Substitutions in a minibinder against a Nocardia SnoaL-like protein

The starting design is a 73-residue minibinder that lays its third and fourth helices across strands and loops of its target, a SnoaL-like domain-containing protein from Nocardia.

Target: MGTTPIEPRALTEREIGVVTRLLSAGAAGSADYLAQIPSARIIATWGAGSPSVDVVVSAASATASGVTDGIFASGGVTDRAGAPIGEVMLWVEHGRLSAIEYAWYTDARPTSLPDPAQIEV

Starting binder: MTPREELREILREYLATEDSDAFKVFRSYVDDKEIRRMAESLYFIIQRAKNGSDEDREAAIAAVRRVLEELEQ

In silico complex, binder last:
């Protein structure tokens, strides 16, 4: 499995909502990552039709300092019955947003990120 | 063995034993960026399950199965 490059695009409203929800927990660095969203671009999906994406941020954007590369924030995703159906994770690299990952537990891969309201932070 | 092949074998072993020690060691040396990212997200889910409910355990197993299916293609 690899990534599928796409024509760079801004984050969708759903993508912004998910990232904002994950950053609402307020971990150190969150304000800097929130400020990166307007200049952030999606440049690849994790397979055709995948809701998981690679993100790049302008080199001119301020970076978050004092944070380690990897999964910065995460939230469990539940269905209406409260059953876990997946996990969303926000990846960072060198103080910049680098990916939005949606791992799923259901039989079929989801085709969109979950509603932010389904994410428990 | 390639990093992809190594991860595939580690996931098979995890499904058989639910022992994450080999997985933990692999994470410390893998240098393929995509394989490392897959390993890190799965390990994150597995570690949460250790302190969680039976539902969390089943979710971790399901997540591992989904990735193993992708690696076997």
């Amino acid at each position: 499995m690899g990534t599928t490059p796409i024509e760079p695009r801004a984050l969708t409203e759903r993508e912004i909502g998910v990232v904002t929800r994950l950053l609402s927990a307020g971990a150190a660095g969150s304000a800097d990552y929130l400020a990166q969203i307007p200049s952030a671009r999606i440049i690849a999906t994790w397979g055709a039709g995948s809701p998981s994406v690679d993100v790049v941020v302008s080199a001119a954007s301020a970076t978050a300092s004092g944070v380690t590369d990897g999964i910065f924030a995460s939230g469990g995703v539940t269905d209406r019955a409260g059953a876990p159906i997946g996990e969303v994770m926000l990846w960072v690299e060198h103080g910049r947003l680098s990916a939005i990952e949606y791992a799923w537990y259901t039989d079929a891969r989801p085709t969109s990120l979950p509603d932010p309201a389904q994410i428990e932070v | 063995m390639t990093p992809r092949e190594e991860l595939r074998e580690i996931l098979r072993e995890y499904l058989a034993t639910e022992d994450s020690d080999a997985f933990k060691v692999f994470r410390s040396y893998v240098d393929d960026k995509e394989i490392r990212r897959m390993a890190e997200s799965l390990y994150f889910i597995i570690q949460r399950a250790k302190n969680g409910s039976d539902e969390d355990r089943e979710a971790a197993i399901a997540a591992v199965r989904r990735v193993l299916e992708e690696l076997e293609q």

All structures and binding effects here are computed, not measured, and may be mistaken. Each mutant is built on and compared with the baseline, the best design so far. Substituted residues belong to the binder, and the partners they touch belong to the target.

1. Problem: Should I prioritize p.Arg4Tyr/p.Ala59Leu/p.Arg66Leu? Arg4 in helix 1 grazes Met1. In helix 4, Ala59 rests on Tyr105, while Arg66 contacts Trp104, hydrogen-bonds to the Thr106 backbone and salt-bridges Asp107. Solution: No, predicted binding falls sharply. No reliable pose emerges. Losing Arg66's polar contacts may contribute, but no substitution is isolated.

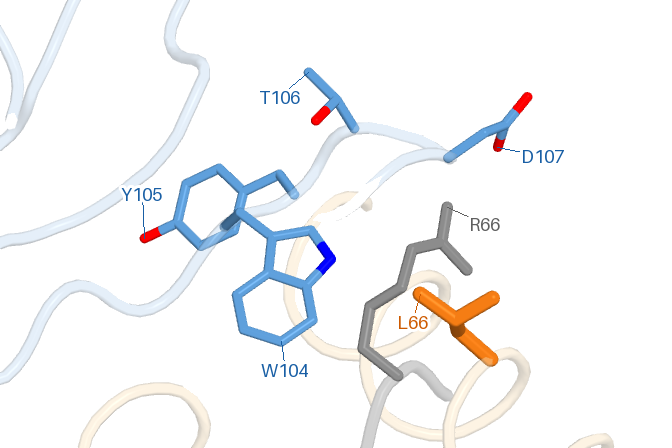
The site of p.Arg66Leu, with the old side chain gray, the new one orange, and target Trp104 through Asp107 blue. The close-ups each come from a single predicted structure, whose polar contacts are dashed; the text counts only contacts that most of the models share.

2. Problem: Is the effect of p.Lys33Arg on affinity positive, negative or null? Lys33 in helix 3 salt-bridges Glu93. Solution: Strongly negative, in the prediction. The binder cannot be placed with confidence, and since the charge is preserved, the contacts do not explain why.

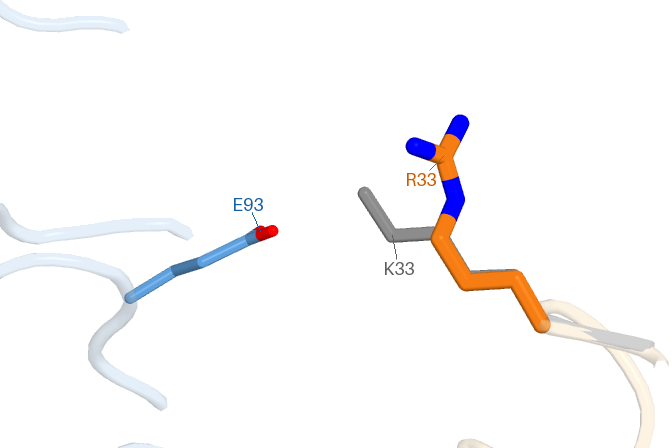
The p.Lys33Arg mutant laid onto the earlier pose, beside target Glu93.

3. Problem: Would I regret ordering p.Arg37Glu/p.Ala62Val/p.Ala63Leu? Arg37 in helix 3 lies against Trp46 and Trp91 and pairs with Asp54; both helix 4 alanines touch Tyr105. Solution: Probably; modelled binding gets far worse. The pose is uncertain. Repulsion between the new glutamate and target Asp54 is plausible, though the other substitutions may contribute.

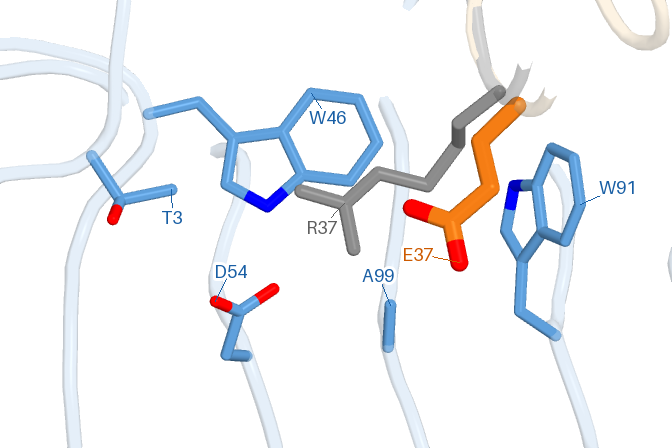
The p.Arg37Glu substitution overlaid on the earlier pose, near target Trp46, Asp54 and Trp91.

4. Problem: Does p.Ala59Val, at an alanine resting on Tyr105, deserve priority? Solution: No, predicted binding falls. Valine reaches Pro84 as well as Tyr105, but binder Phe44 loses target Met89. The branched side chain may nudge the helices out of their fit.

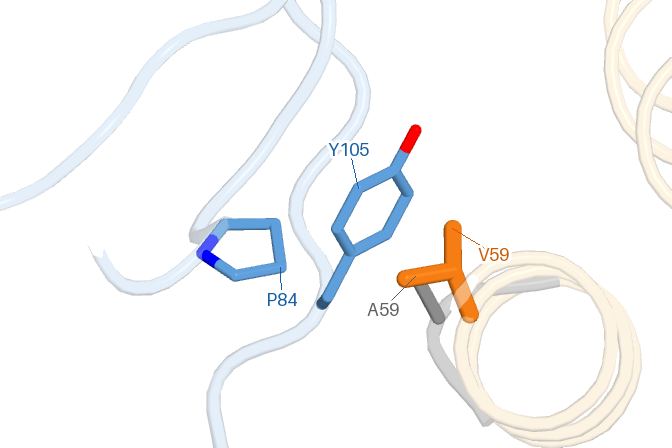
The p.Ala59Val substitution beside target Pro84 and Tyr105.

5. Problem: What effect does p.Glu40Phe have on affinity? Glu40 in helix 3 leans on Trp91. Solution: A large negative one is predicted. No dependable pose forms; perhaps the rigid ring cannot fit where the flexible, polar glutamate does.

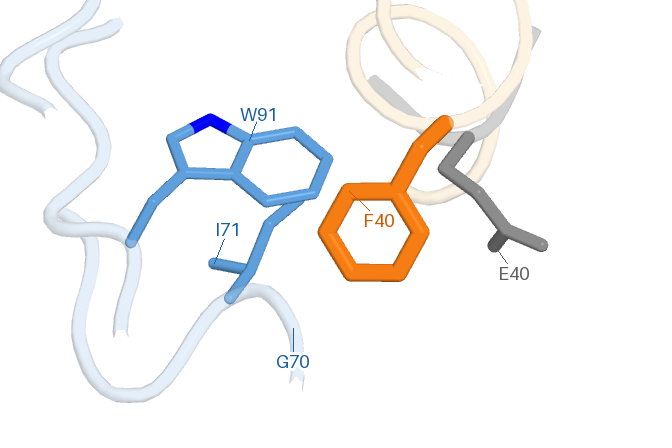
The p.Glu40Phe mutant laid onto the earlier pose, near target Ile71 and Trp91.

6. Problem: Is p.Arg48Glu something I'd regret ordering? Arg48 in helix 3 salt-bridges Glu87 and hydrogen-bonds to Tyr105. Solution: Probably; computed binding gets worse. The binder sits differently and Glu48 finds no lasting partner, likely because target Glu87 repels it.

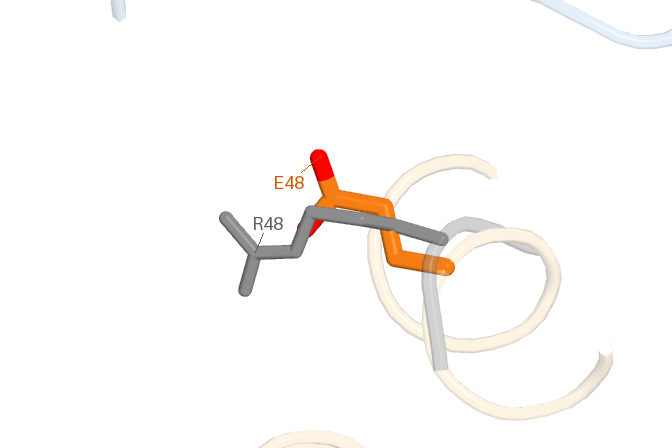
The p.Arg48Glu site, with the old binder laid onto the new pose.

7. Problem: Should I prioritize p.Ala63Phe, where alanine touches Tyr105? Solution: Yes, predicted binding rises, and this becomes the baseline. Phe63 covers Ala103 as well as Tyr105, and binder Glu70 gains contact with target Trp104. The ring probably fills hydrophobic space that alanine leaves open.

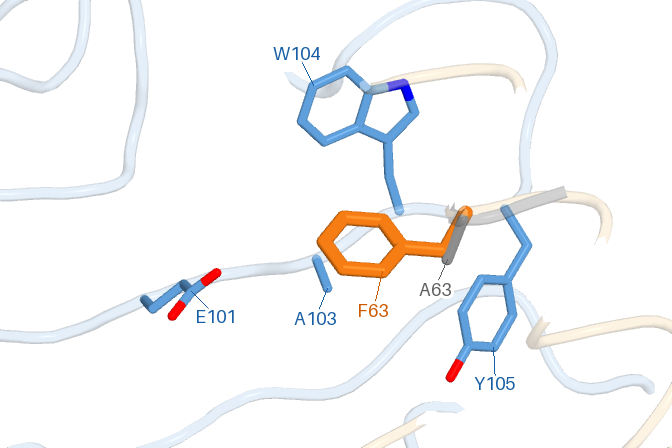
The p.Ala63Phe substitution near target Ala103, Trp104 and Tyr105.

8. Problem: Is p.Lys33Tyr/p.Arg48Lys/p.Ala59Gly positive, negative or null for affinity? In this baseline Lys33 has no stable partner, Arg48 pairs with Glu87, and Ala59 touches Tyr105. Solution: Positive, as modelled, and all three carry forward. Tyr33 lies against Glu93 and hydrogen-bonds to it, Lys48 keeps the salt bridge while nestling against Glu87, and Gly59 only brushes Tyr105. Binder Ile45 gains target Met89. Better polar pairing or less crowding could be responsible, but the credit cannot be divided.

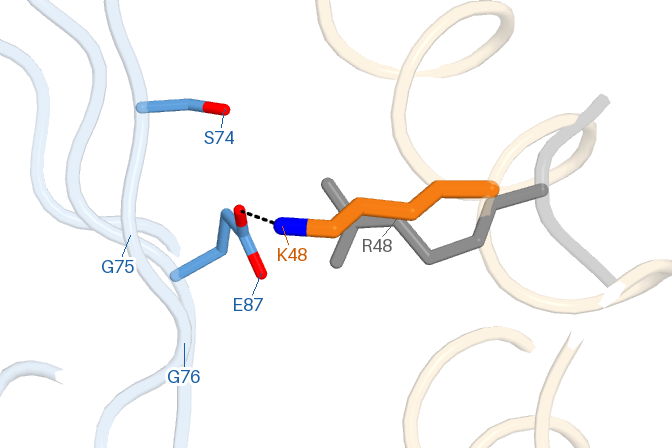
The p.Arg48Lys substitution near target Ser74, Gly76 and Glu87.

9. Problem: Would I regret p.Ile45Val? Ile45 in helix 3 contacts Glu87, Met89 and Tyr105. Solution: Not really; expected binding is about the same, and the baseline keeps isoleucine. Valine has the same partners, suggesting that the extra carbon adds little.

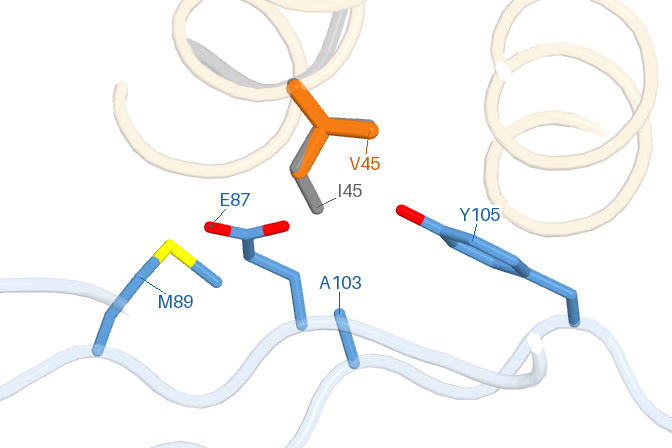
The p.Ile45Val substitution among target Glu87, Met89 and Tyr105.

10. Problem: Is p.Glu34Ser/p.Lys48Ser worth prioritizing? Glu34 in helix 3 skims Met1, Gly2 and Thr3, while Lys48 pairs with Glu87. Solution: No, predicted binding drops steeply. No trustworthy pose appears. As with p.Arg48Glu, losing the positive charge is a likely cause, although Ser34 may also matter.

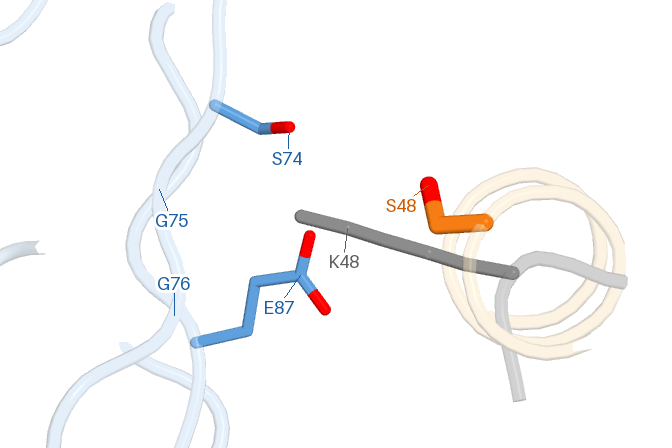
The p.Lys48Ser substitution near target Ser74, Gly76 and Glu87.

11. Problem: How does p.Glu34Phe/p.Arg66Met affect affinity? Glu34 grazes the target's first three residues; Arg66 holds Trp104, the Thr106 backbone and Asp107. Solution: The computed effect is strongly negative. Phe34 settles against those first residues and Trp46, which binder Met38 also reaches, but Met66 hardly meets arginine's partners. The added packing apparently fails to replace the lost polar bonds.

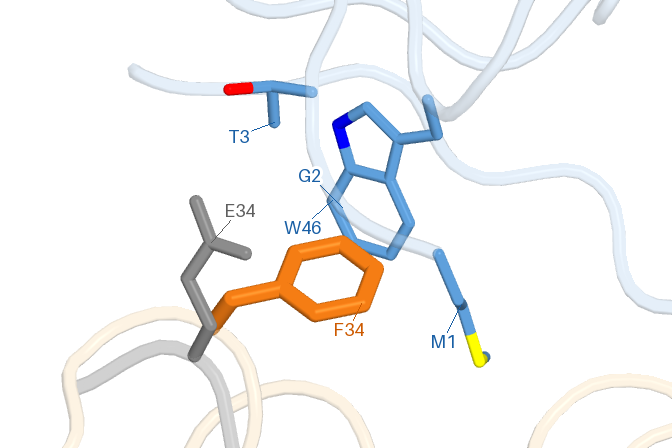
The p.Glu34Phe substitution beside target Met1, Gly2, Thr3 and Trp46.

12. Problem: Would I regret ordering p.Glu40Ile, which replaces the glutamate against Trp91? Solution: Probably; predicted binding is far worse. The binder adopts another pose, with Ile40 on Met89 and Ala103. Together with p.Glu40Phe, this suggests that a hydrophobic residue here disfavors the original arrangement.

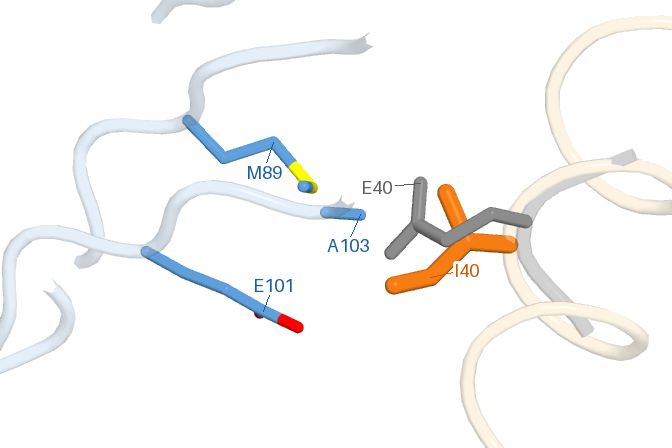
The p.Glu40Ile site near target Met89 and Ala103, with the old binder laid onto the new pose.

13. Problem: Should I prioritize p.Asp56Tyr/p.Phe63Leu? Asp56 in helix 4 brushes Pro84; Phe63 now spans Ala103, Trp104 and Tyr105. Solution: No particular reason; modelled binding is about unchanged, and the baseline stays. Tyr56 rests on Pro84, and Leu63 retains Ala103 and Tyr105. Binder Arg66 trades its Asp107 salt bridge for a hydrogen bond to the Trp104 backbone, and binder Ala62 loses Tyr105. Gains and losses may cancel.

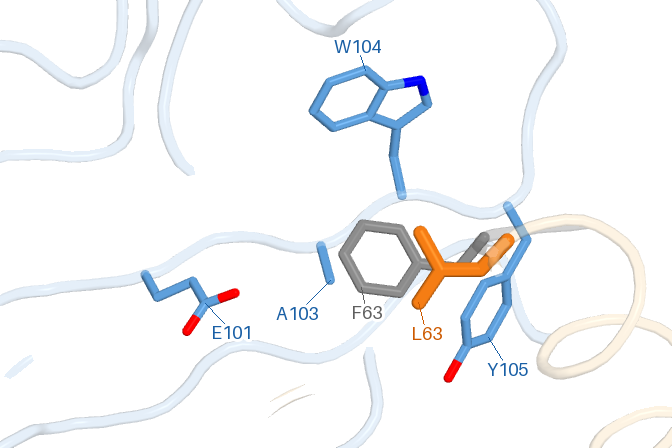
The p.Phe63Leu substitution near target Ala103, Trp104 and Tyr105.

14. Problem: Is p.Arg4Leu/p.Phe63Ile positive, negative or null? Arg4 lightly contacts Met1, and Phe63 covers Ala103 through Tyr105. Solution: Negative for predicted affinity. Leu4 has no consistent partner, while Ile63 keeps phenylalanine's. Binder Arg66 gains a hydrogen bond to the Trp104 backbone, but binder Ser41, Ile45 and Ala62 lose target Met89, Glu87 and Tyr105, respectively. Isoleucine's branching near the backbone may disturb the fit, though its effect is not isolated.

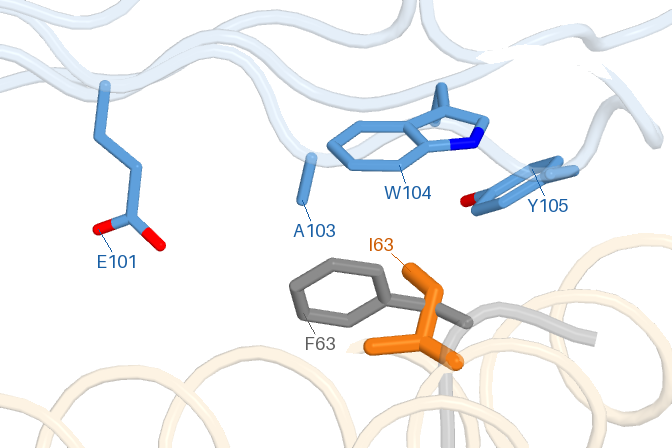
The p.Phe63Ile substitution near target Ala103, Trp104 and Tyr105.

15. Problem: Is p.Met38Tyr/p.Phe63Trp an order I'd regret? Met38 in helix 3 just reaches Met1; Phe63 lies over Ala103 through Tyr105. Solution: Probably; expected binding gets worse. Tyr38 contacts Met1 and Trp46, and Trp63 keeps the same partners. Binder Glu34 settles against Gly2, and binder Arg66 hydrogen-bonds to the Tyr105 backbone. These gains do not explain the decline; the larger rings might strain the fit.

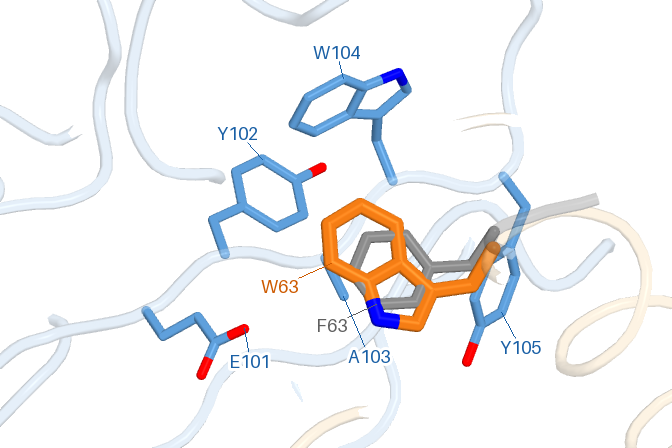
The p.Phe63Trp substitution beside target Glu101 through Tyr105.

16. Problem: Should I prioritize p.Glu34Leu/p.Arg66Asn? Glu34 skims Met1 through Thr3; Arg66 engages Trp104, Thr106 and Asp107. Solution: Yes, predicted binding rises, and both substitutions are kept. Leu34 only grazes Gly2 and Thr3. Asn66 lacks the Asp107 salt bridge but rests on Trp104 and hydrogen-bonds to the Trp104 and Thr106 backbones. Binder Glu70 regains Trp104, a contact lost in mutant 8, and salt-bridges Arg109. The short amide plausibly suits this exposed backbone, though Leu34 may share the credit.

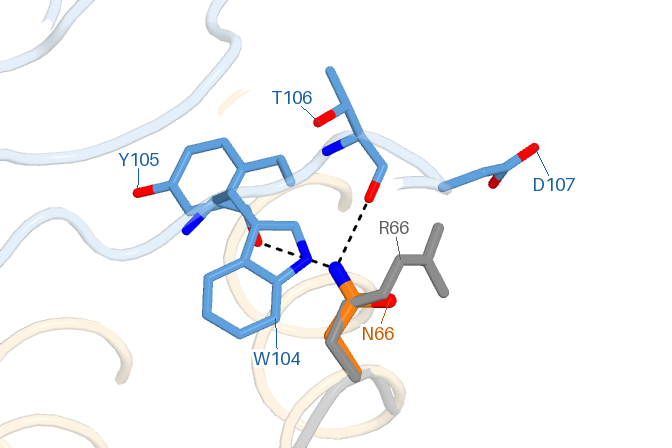
The p.Arg66Asn substitution beside target Trp104 through Asp107.

The best design is mutant 16, which carries p.Lys33Tyr/p.Glu34Leu/p.Arg48Lys/p.Ala59Gly/p.Ala63Phe/p.Arg66Asn. It is predicted to bind far better than the start, with a confidently modelled interface.

Final binder: MTPREELREILREYLATEDSDAFKVFRSYVDDYLIRRMAESLYFIIQKAKNGSDEDREGAIAFVRNVLEELEQ

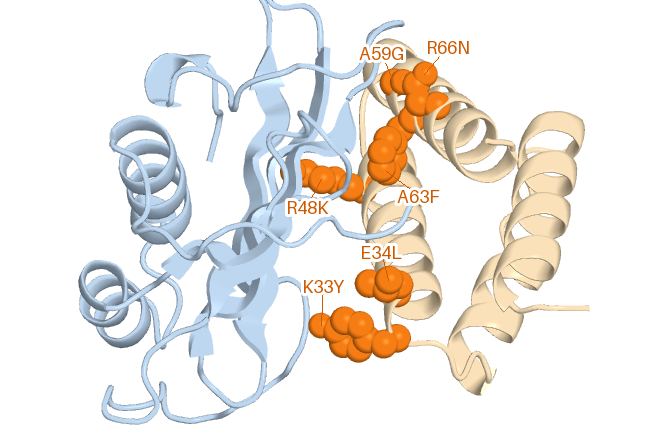
The final complex, with the target pale blue, the binder pale orange, and side chains that differ from the start as orange spheres.

Along binder helix 3, the predictions favor positive charges, Arg37 and Lys48, facing target Asp54 and Glu87, and a hydrogen-bonding Tyr33 at target Glu93. Between them, binder Ser41 hydrogen-bonds to target Glu101, while Phe44 and Ile45 (or valine) cover target Met89. Along helix 4, they favor a small residue at 59, Phe63 over target Ala103 through Tyr105, a polar residue such as Asn66 that bonds to the target backbone, and Glu70 near target Arg109. Of the retained substitutions, only Phe63 is tested alone.

The predictions argue against arginine at binder position 33, hydrophobic replacements at 40, loss of positive charge at 48 and added bulk at 59. With less certainty, because the evidence comes from combined substitutions, they also disfavor an acid at 37, isoleucine or tryptophan at 63, and nonpolar residues at 66.